Substitutions in a minibinder against a DUF4440 domain-containing protein

The target was a DUF4440 domain-containing protein from Nitrosomonadales.

Target sequence: MAKQSDDIEVIKQLAEDWRSGWLAGDAEALLSLYADDPVLMPSGQPAVFGKDAIRPLYQSVLKEYIFKSQTRLMDIEASGDLGYFWSTYKLTATPKAGGESFEEEGKSVFIVKRQHGGAWKISRLIDNSDRVPTSS

Starting binder sequence: SSSSLSFSELLYTVAVAIEAFEASGSETGLVLPLPFRERRRDDGRDEVVRVRARIWKDEDDDFRLRVERLR

Predicted structure:
């Protein structure tokens, strides 16, 4: 059995499950894809440490917005228990109550780690928006 | 062209609002002014974006947030 080839396929499914979680508005499905001590690094914002900090953020935005995402998976690599994939994205968040949409285009890098038991989980998520930063 | 806040800005807004709500001890919700932001328009001009966030807890004890553009 070719273990690296199996790992690549598992990581591909993880990428799809992550995208599907946002489209479905399913915060707990998304959180289940993360390792025990994940770190989010949103573009231009402070990092978010741990599932306990991430959960209320995801729950809040998924209750208030419908997300649509077009993603393009670019590269997947894995070696041993460590891997990564990166994607480009176009994301629109439309308020359920009406009002202005939030839009973002960019790219993300996902650092993934194999857990005991063989499942791959997201350890780090780094977003890099294509928006040009503005001065404060 | 139209403008909007980015998703990363939304996440930060939610994080700040949750922290302020928990510190306030409010039972009914909290309205927060947020820092000014300048956003590059599609035509190359800058736009000042001022926002306000309203945060509260719903029946399920989940945080709800509405972000609105001031004036």

Nothing was measured at the bench; all structures and outcomes here were computed predictions.

1. Pro35→Phe changed a residue in the binder's first strand that had no consistent target contact. Predicted binding went up versus the starting sequence, and this became the working design. Phe35 made no consistent contact either. Elsewhere, the binder's Leu65 backbone gained a hydrogen bond to target Glu64 while other contacts lapsed, leaving no clear explanation for the gain.

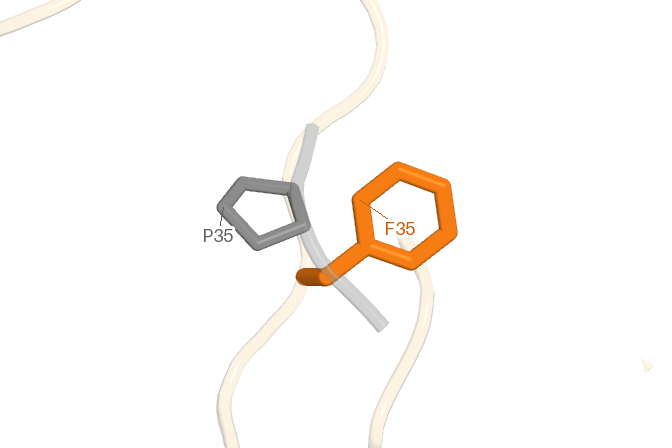
Pro35→Phe, with the old side chain gray and the new one orange; target residues, blue in close-ups, are too distant to appear here. Here and below, any dashes link polar atoms that lie close in one sampled model; the discussion ignores those that don't recur across predictions.

2. Ser6→Glu + Leu11→Phe altered a loop serine that grazed target Glu104 and a helix leucine that brushed target Leu57 and Val61. The predicted outcome, compared with the working design, was a large loss. The binder could not be placed reliably. Repulsion from Glu104 or crowding by the new ring could have been responsible.

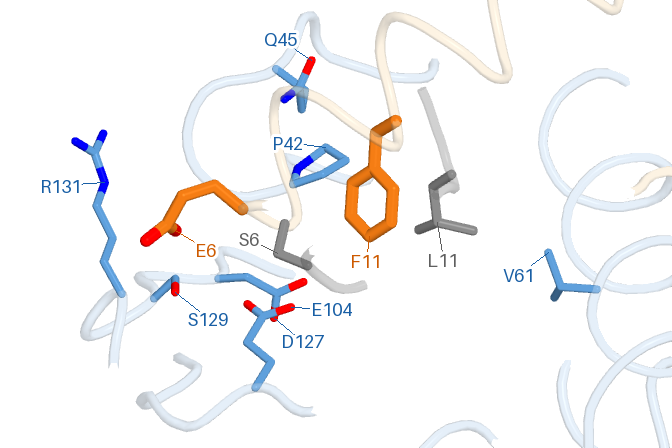
Ser6→Glu + Leu11→Phe, with target Pro42, Val61, Glu104 and Arg131.

3. Leu5→Ala + Ile18→Met replaced a loop leucine lying against target Phe102 and a helix isoleucine resting on target Pro56. With both substitutions, the complex was expected to be much less stable. No dependable arrangement emerged. Alanine may have left Phe102 poorly covered, although the methionine's effect could not be separated.

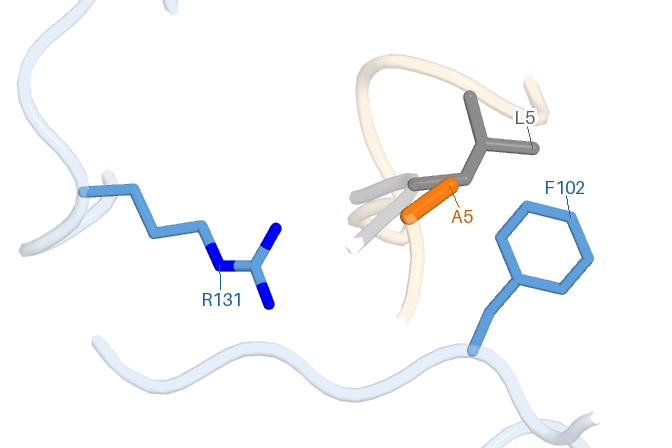
Leu5→Ala, with target Phe102 and Arg131.

4. Phe7→Met + Tyr12→Thr exchanged two helix aromatics: Phe7 had touched target Trp22, Phe67 and Leu91, and Tyr12 target Gln45 and Pro46. Checked in silico, the pair looked like a major downgrade. The binding geometry was uncertain. Losing both rings probably removed too much nonpolar contact surface.

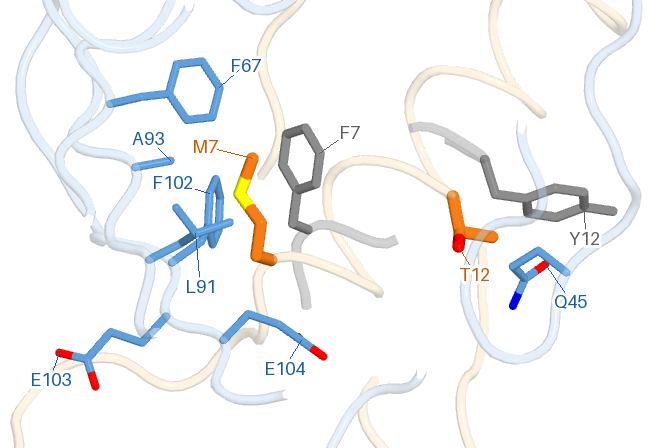
Phe7→Met + Tyr12→Thr, with target Gln45, Phe67, Leu91 and Phe102.

5. Ser6→Thr + Asp62→Lys changed the loop serine near target Glu104 and a third-strand aspartate salt-bridged to target Lys63. Predicted binding went down versus the working design. The model gave no trustworthy contacts. A lysine facing Lys63 would turn attraction into repulsion, but the branched threonine might also have contributed.

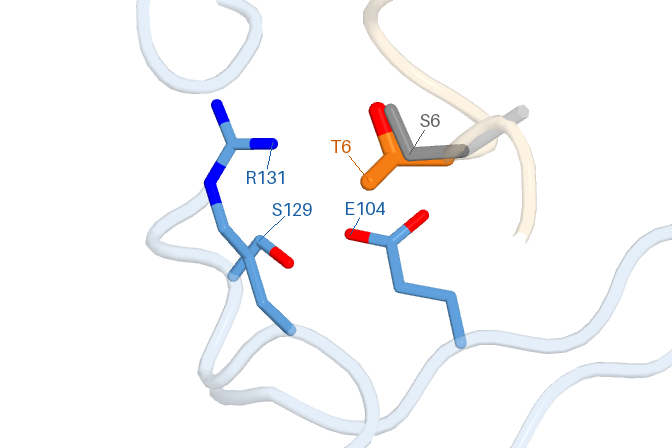
Ser6→Thr, with target Glu104, Ser129 and Arg131.

6. Ser8→Trp + Asp62→Glu lengthened that same aspartate and replaced a helix serine that touched target Pro42 and hydrogen-bonded to the target's Ser43 backbone. The computed outcome against the working design was a large gain, and both substitutions were carried forward. Trp8 lay against target Pro42, Ser43, Glu104 and Asp127, hydrogen-bonded to target Tyr89, and bonded through its backbone to target Gln45. Glu62 kept the salt bridge. Binder Leu5 and Phe7 gained backbone pairing with target Glu103, and binder Ser6 a hydrogen bond to Glu104. Tryptophan plausibly filled space that serine left empty, offering both a broad ring and a polar group, though it was not tested alone.

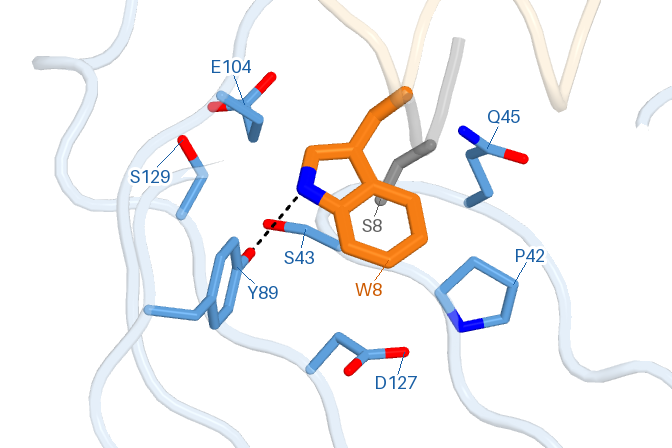
Ser8→Trp, with target Pro42, Ser43, Gln45, Tyr89, Glu104 and Asp127.

7. Val14→Ala + Glu62→Ala shortened a helix valine touching target Leu57 and Val61 and the glutamate paired with target Lys63. The complex was predicted to be more stable, and this became the working design. Ala14 only skimmed the target, while Ala62 rested against Lys63. Binder Leu10 regained contact with Val61, and binder Trp56 reached target Glu64. Smaller side chains may have let the binder settle better; the salt bridge appeared dispensable.

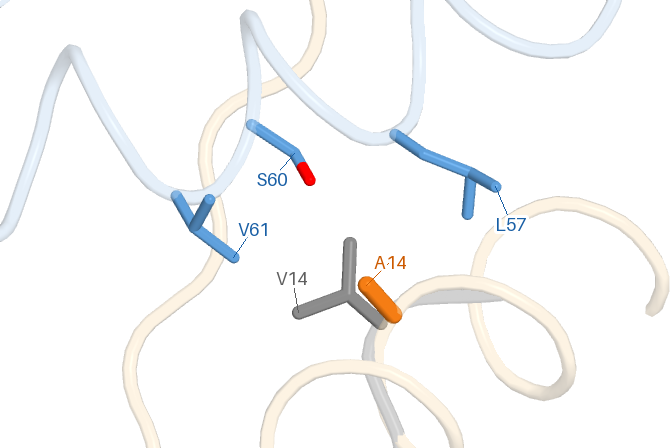
Val14→Ala, with target Leu57, Ser60 and Val61.

8. Phe7→Met + Arg66→Leu replaced the ring seated against target Phe67, Leu91 and Glu104 and a third-strand arginine salt-bridged to target Glu64. In silico, this looked like a severe downgrade. No reliable complex was obtained. A second loss involving Met7 suggested that the ring mattered, though each came with another substitution.

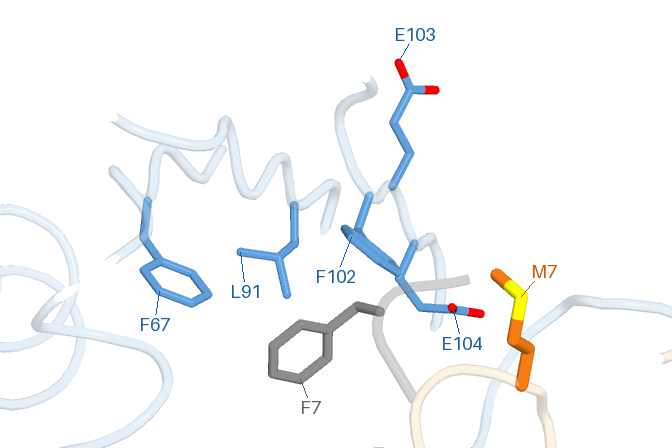
Phe7→Met, with target Phe67, Leu91 and Glu104.

9. Ser6→Gln + Asp46→Tyr changed the serine bonded to target Glu104 and a second-strand aspartate that touched target Thr134 and hydrogen-bonded to the target's Ser135 backbone. Modelled binding fell sharply versus the working design. Gln6 touched target Glu104 and Arg131 without the hydrogen bond, and Tyr46 found no lasting contact. Binder Trp8 and Arg39 also lost bonds, to target Gln45 and Pro133 respectively. The shorter polar side chains probably suited the spacing better.

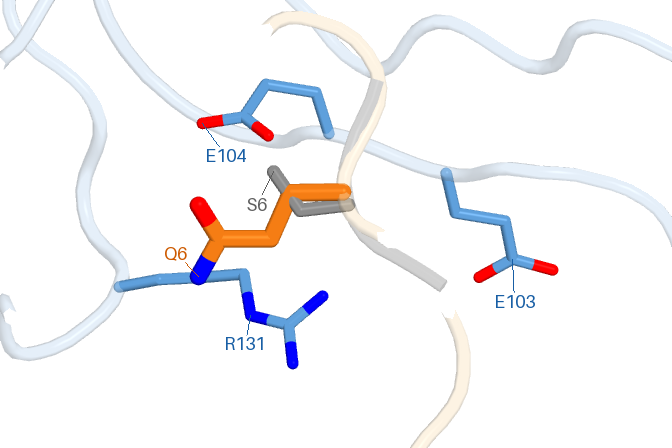
Ser6→Gln, with target Glu103, Glu104 and Arg131.

10. Phe7→Thr + Arg64→Ile replaced the ring beside target Phe67 and Leu91 and a third-strand arginine that touched target Lys63 and paired with target Glu64. Relative to the working design, the predicted result was a heavy loss. Thr7 still touched Leu91 but lost Phe67 and its backbone bonds to target Glu103 and Glu104. Ile64 kept both neighbours without the salt bridge. Either deficit could have contributed.

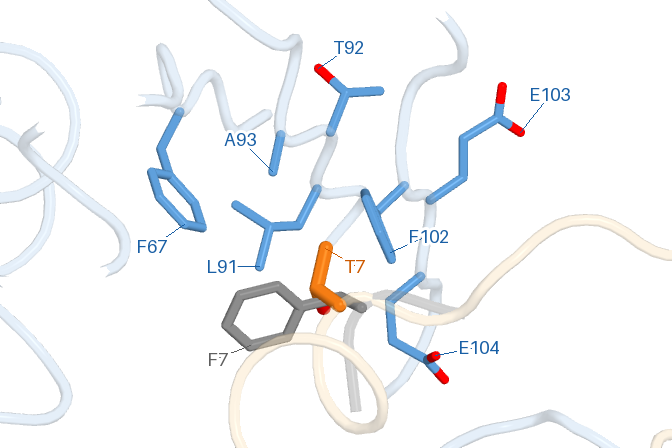
Phe7→Thr, with target Phe67, Leu91, Glu103 and Glu104.

11. Leu5→Asp + Ala62→Glu put acids in place of the leucine on target Phe102 and the alanine on target Lys63. The complex was expected to be far less stable than with the working design. Its arrangement remained unresolved. Since Glu62 had been accommodated earlier, suspicion fell on Asp5, a charge beside an aromatic ring in an acidic stretch of the target.

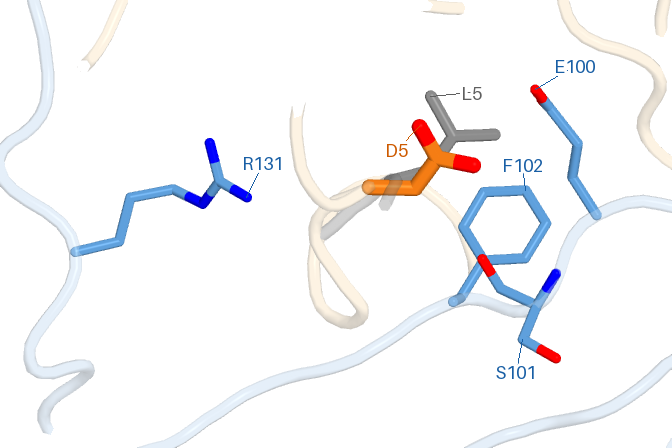
Leu5→Asp, with target Glu100, Phe102 and Arg131.

12. Ala14→Leu + Asp46→Asn enlarged the alanine skimming target Leu57, Ser60 and Val61 and neutralized the aspartate bonded to target Ser135. The computational check pointed to a substantial downgrade. Leu14 pressed against Leu57 and Ser60, while binder Leu65 lost its backbone pairing with Ser60. Asn46 retained target Thr134 but not the Ser135 bond. Leucine may have displaced the binder's third strand, with the lost bond possibly adding to the cost.

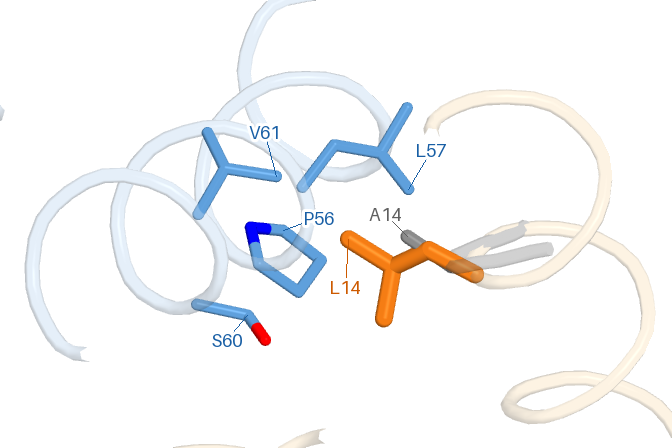
Ala14→Leu, with target Pro56, Leu57, Ser60 and Val61.

13. Arg64→Asp reversed a charge that paired with target Glu64 but sat close to the positive target Lys63. Predicted binding was down versus the working design. Asp64 formed a salt bridge with Lys63 and now faced a like charge in Glu64; binder Trp56 and Ala62 lost their contacts with that pair. Arginine's reach and its pairing with Glu64 seemed the better compromise.

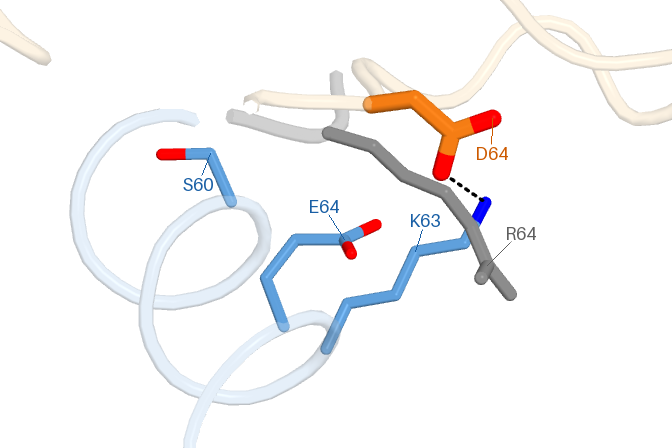
Arg64→Asp, with target Ser60, Lys63 and Glu64.

14. Leu10→Ser changed a helix leucine nestled among target Val61, Tyr65 and Phe102. The computed outcome, set against the working design, was a large loss. The binder had no convincing placement. A small hydroxyl side chain presumably could not cover this hydrophobic patch, and here no second substitution clouded the result.

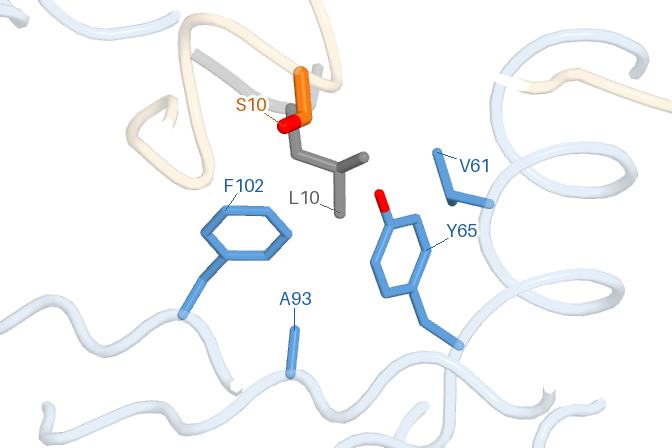
Leu10→Ser, with target Val61, Tyr65 and Phe102.

15. Ser3→Lys altered a loop residue in glancing contact with target Glu100. The complex was predicted to be about as stable as before, and the working design was retained. Lys3 also only grazed Glu100, forming no salt bridge. An opposite charge at this edge apparently added little.

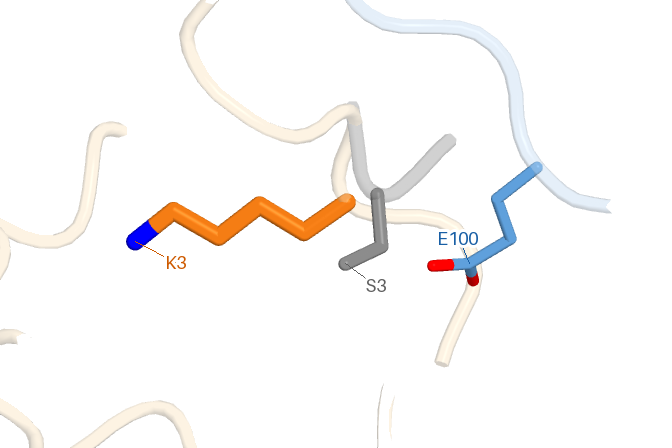
Ser3→Lys, with target Glu100.

16. Trp56→Lys + Val67→Arg replaced a second-strand tryptophan against target Glu64 and a third-strand valine that touched target Phe102 and bonded through its backbone to target Tyr65. Checked in silico, the design looked like a steep downgrade. Its contacts could not be assigned reliably. Arginine may have fitted poorly on the aromatic patch, or losing tryptophan may have unsettled the binder's sheet.

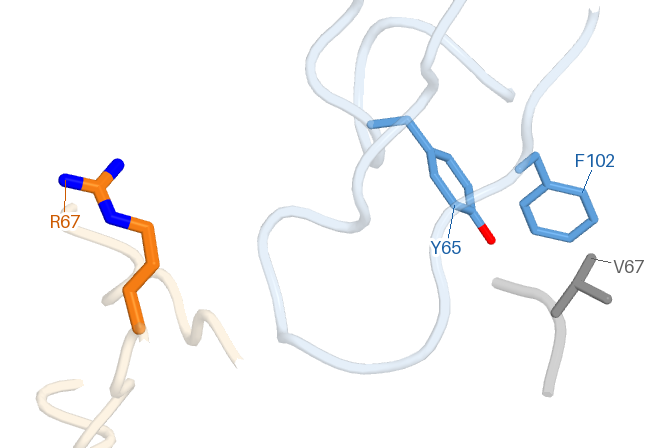
Val67→Arg, with target Tyr65 and Phe102.

17. Leu65→Phe + Arg69→Lys changed two third-strand residues, the leucine backbone-paired with target Ser60 and the arginine touching target Glu100. Predicted binding dropped far below that of the working design. Both new residues preserved those interactions, so the contacts did not explain the loss.

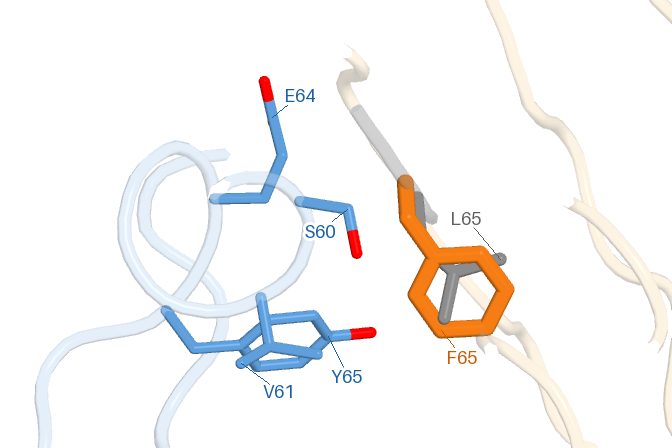
Leu65→Phe, with target Ser60, Val61, Glu64 and Tyr65.

18. Glu38→Met replaced a first-strand glutamate that scarcely reached target Thr134. Compared with the working design, the predicted outcome was a wash, and the substitution was not kept. Met38 brushed target Arg131 and Thr134, probably too lightly for its chemistry to matter.

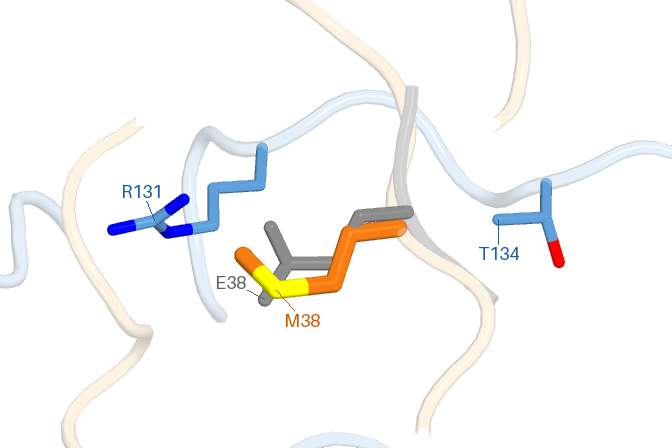
Glu38→Met, with target Arg131 and Thr134.

19. Leu5→Ile + Arg69→Val changed the leucine that touched target Phe102 and paired with the target's Glu103 backbone, along with the arginine beside target Glu100. The modelled complex was less stable than with the working design. Both new side chains touched Phe102, but binder residues 5 to 7 lost their hydrogen bonds to target Glu103 and Glu104. Isoleucine's branching near the backbone may have distorted this segment, though Val69 could have shared responsibility.

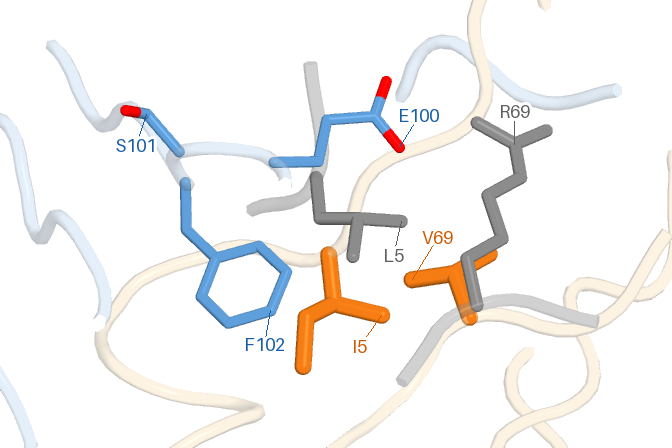
Leu5→Ile + Arg69→Val, with target Glu100, Ser101 and Phe102.

Design 7 was the best overall, with much better predicted binding than the start. It carried Ser8→Trp + Val14→Ala + Pro35→Phe + Asp62→Ala.

Final binder sequence: SSSSLSFWELLYTAAVAIEAFEASGSETGLVLPLFFRERRRDDGRDEVVRVRARIWKDEDDAFRLRVERLR

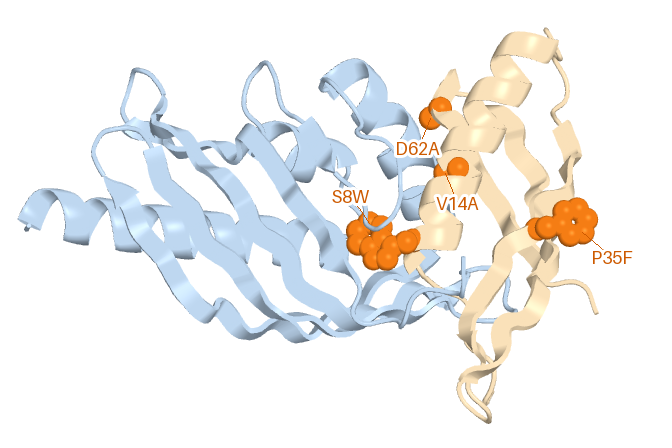
The whole final complex, with the target pale blue, the binder pale orange and side chains that differ from the start as orange spheres.

The predictions favored a hydrophobic cluster around the start of the binder's helix: leucine at 5 against target Phe102, phenylalanine at 7 against target Phe67 and Leu91, tryptophan at 8 reaching target Pro42 and Tyr89, and leucine at 10 over target Val61, Tyr65 and Phe102. Of these, only position 10 was tested alone. Serine at 6 and the neighbouring backbone supplied hydrogen bonds to target Glu103 and Glu104.

Elsewhere on the binder, they favored a small residue at 14, aspartate at 46 for the target's Ser135 backbone, and arginines at 64 and 66 facing target Glu64, with Leu65 and Val67 left in place. Phenylalanine at 35 helped for no evident reason, position 62 needed no acid, and positions 3 and 38 tolerated the changes tried. The predictions argued against shrinking or charging the hydrophobic anchors, reversing the charge at 64, and adding bulk at 6, 14 or 65, although most of that evidence came from paired substitutions.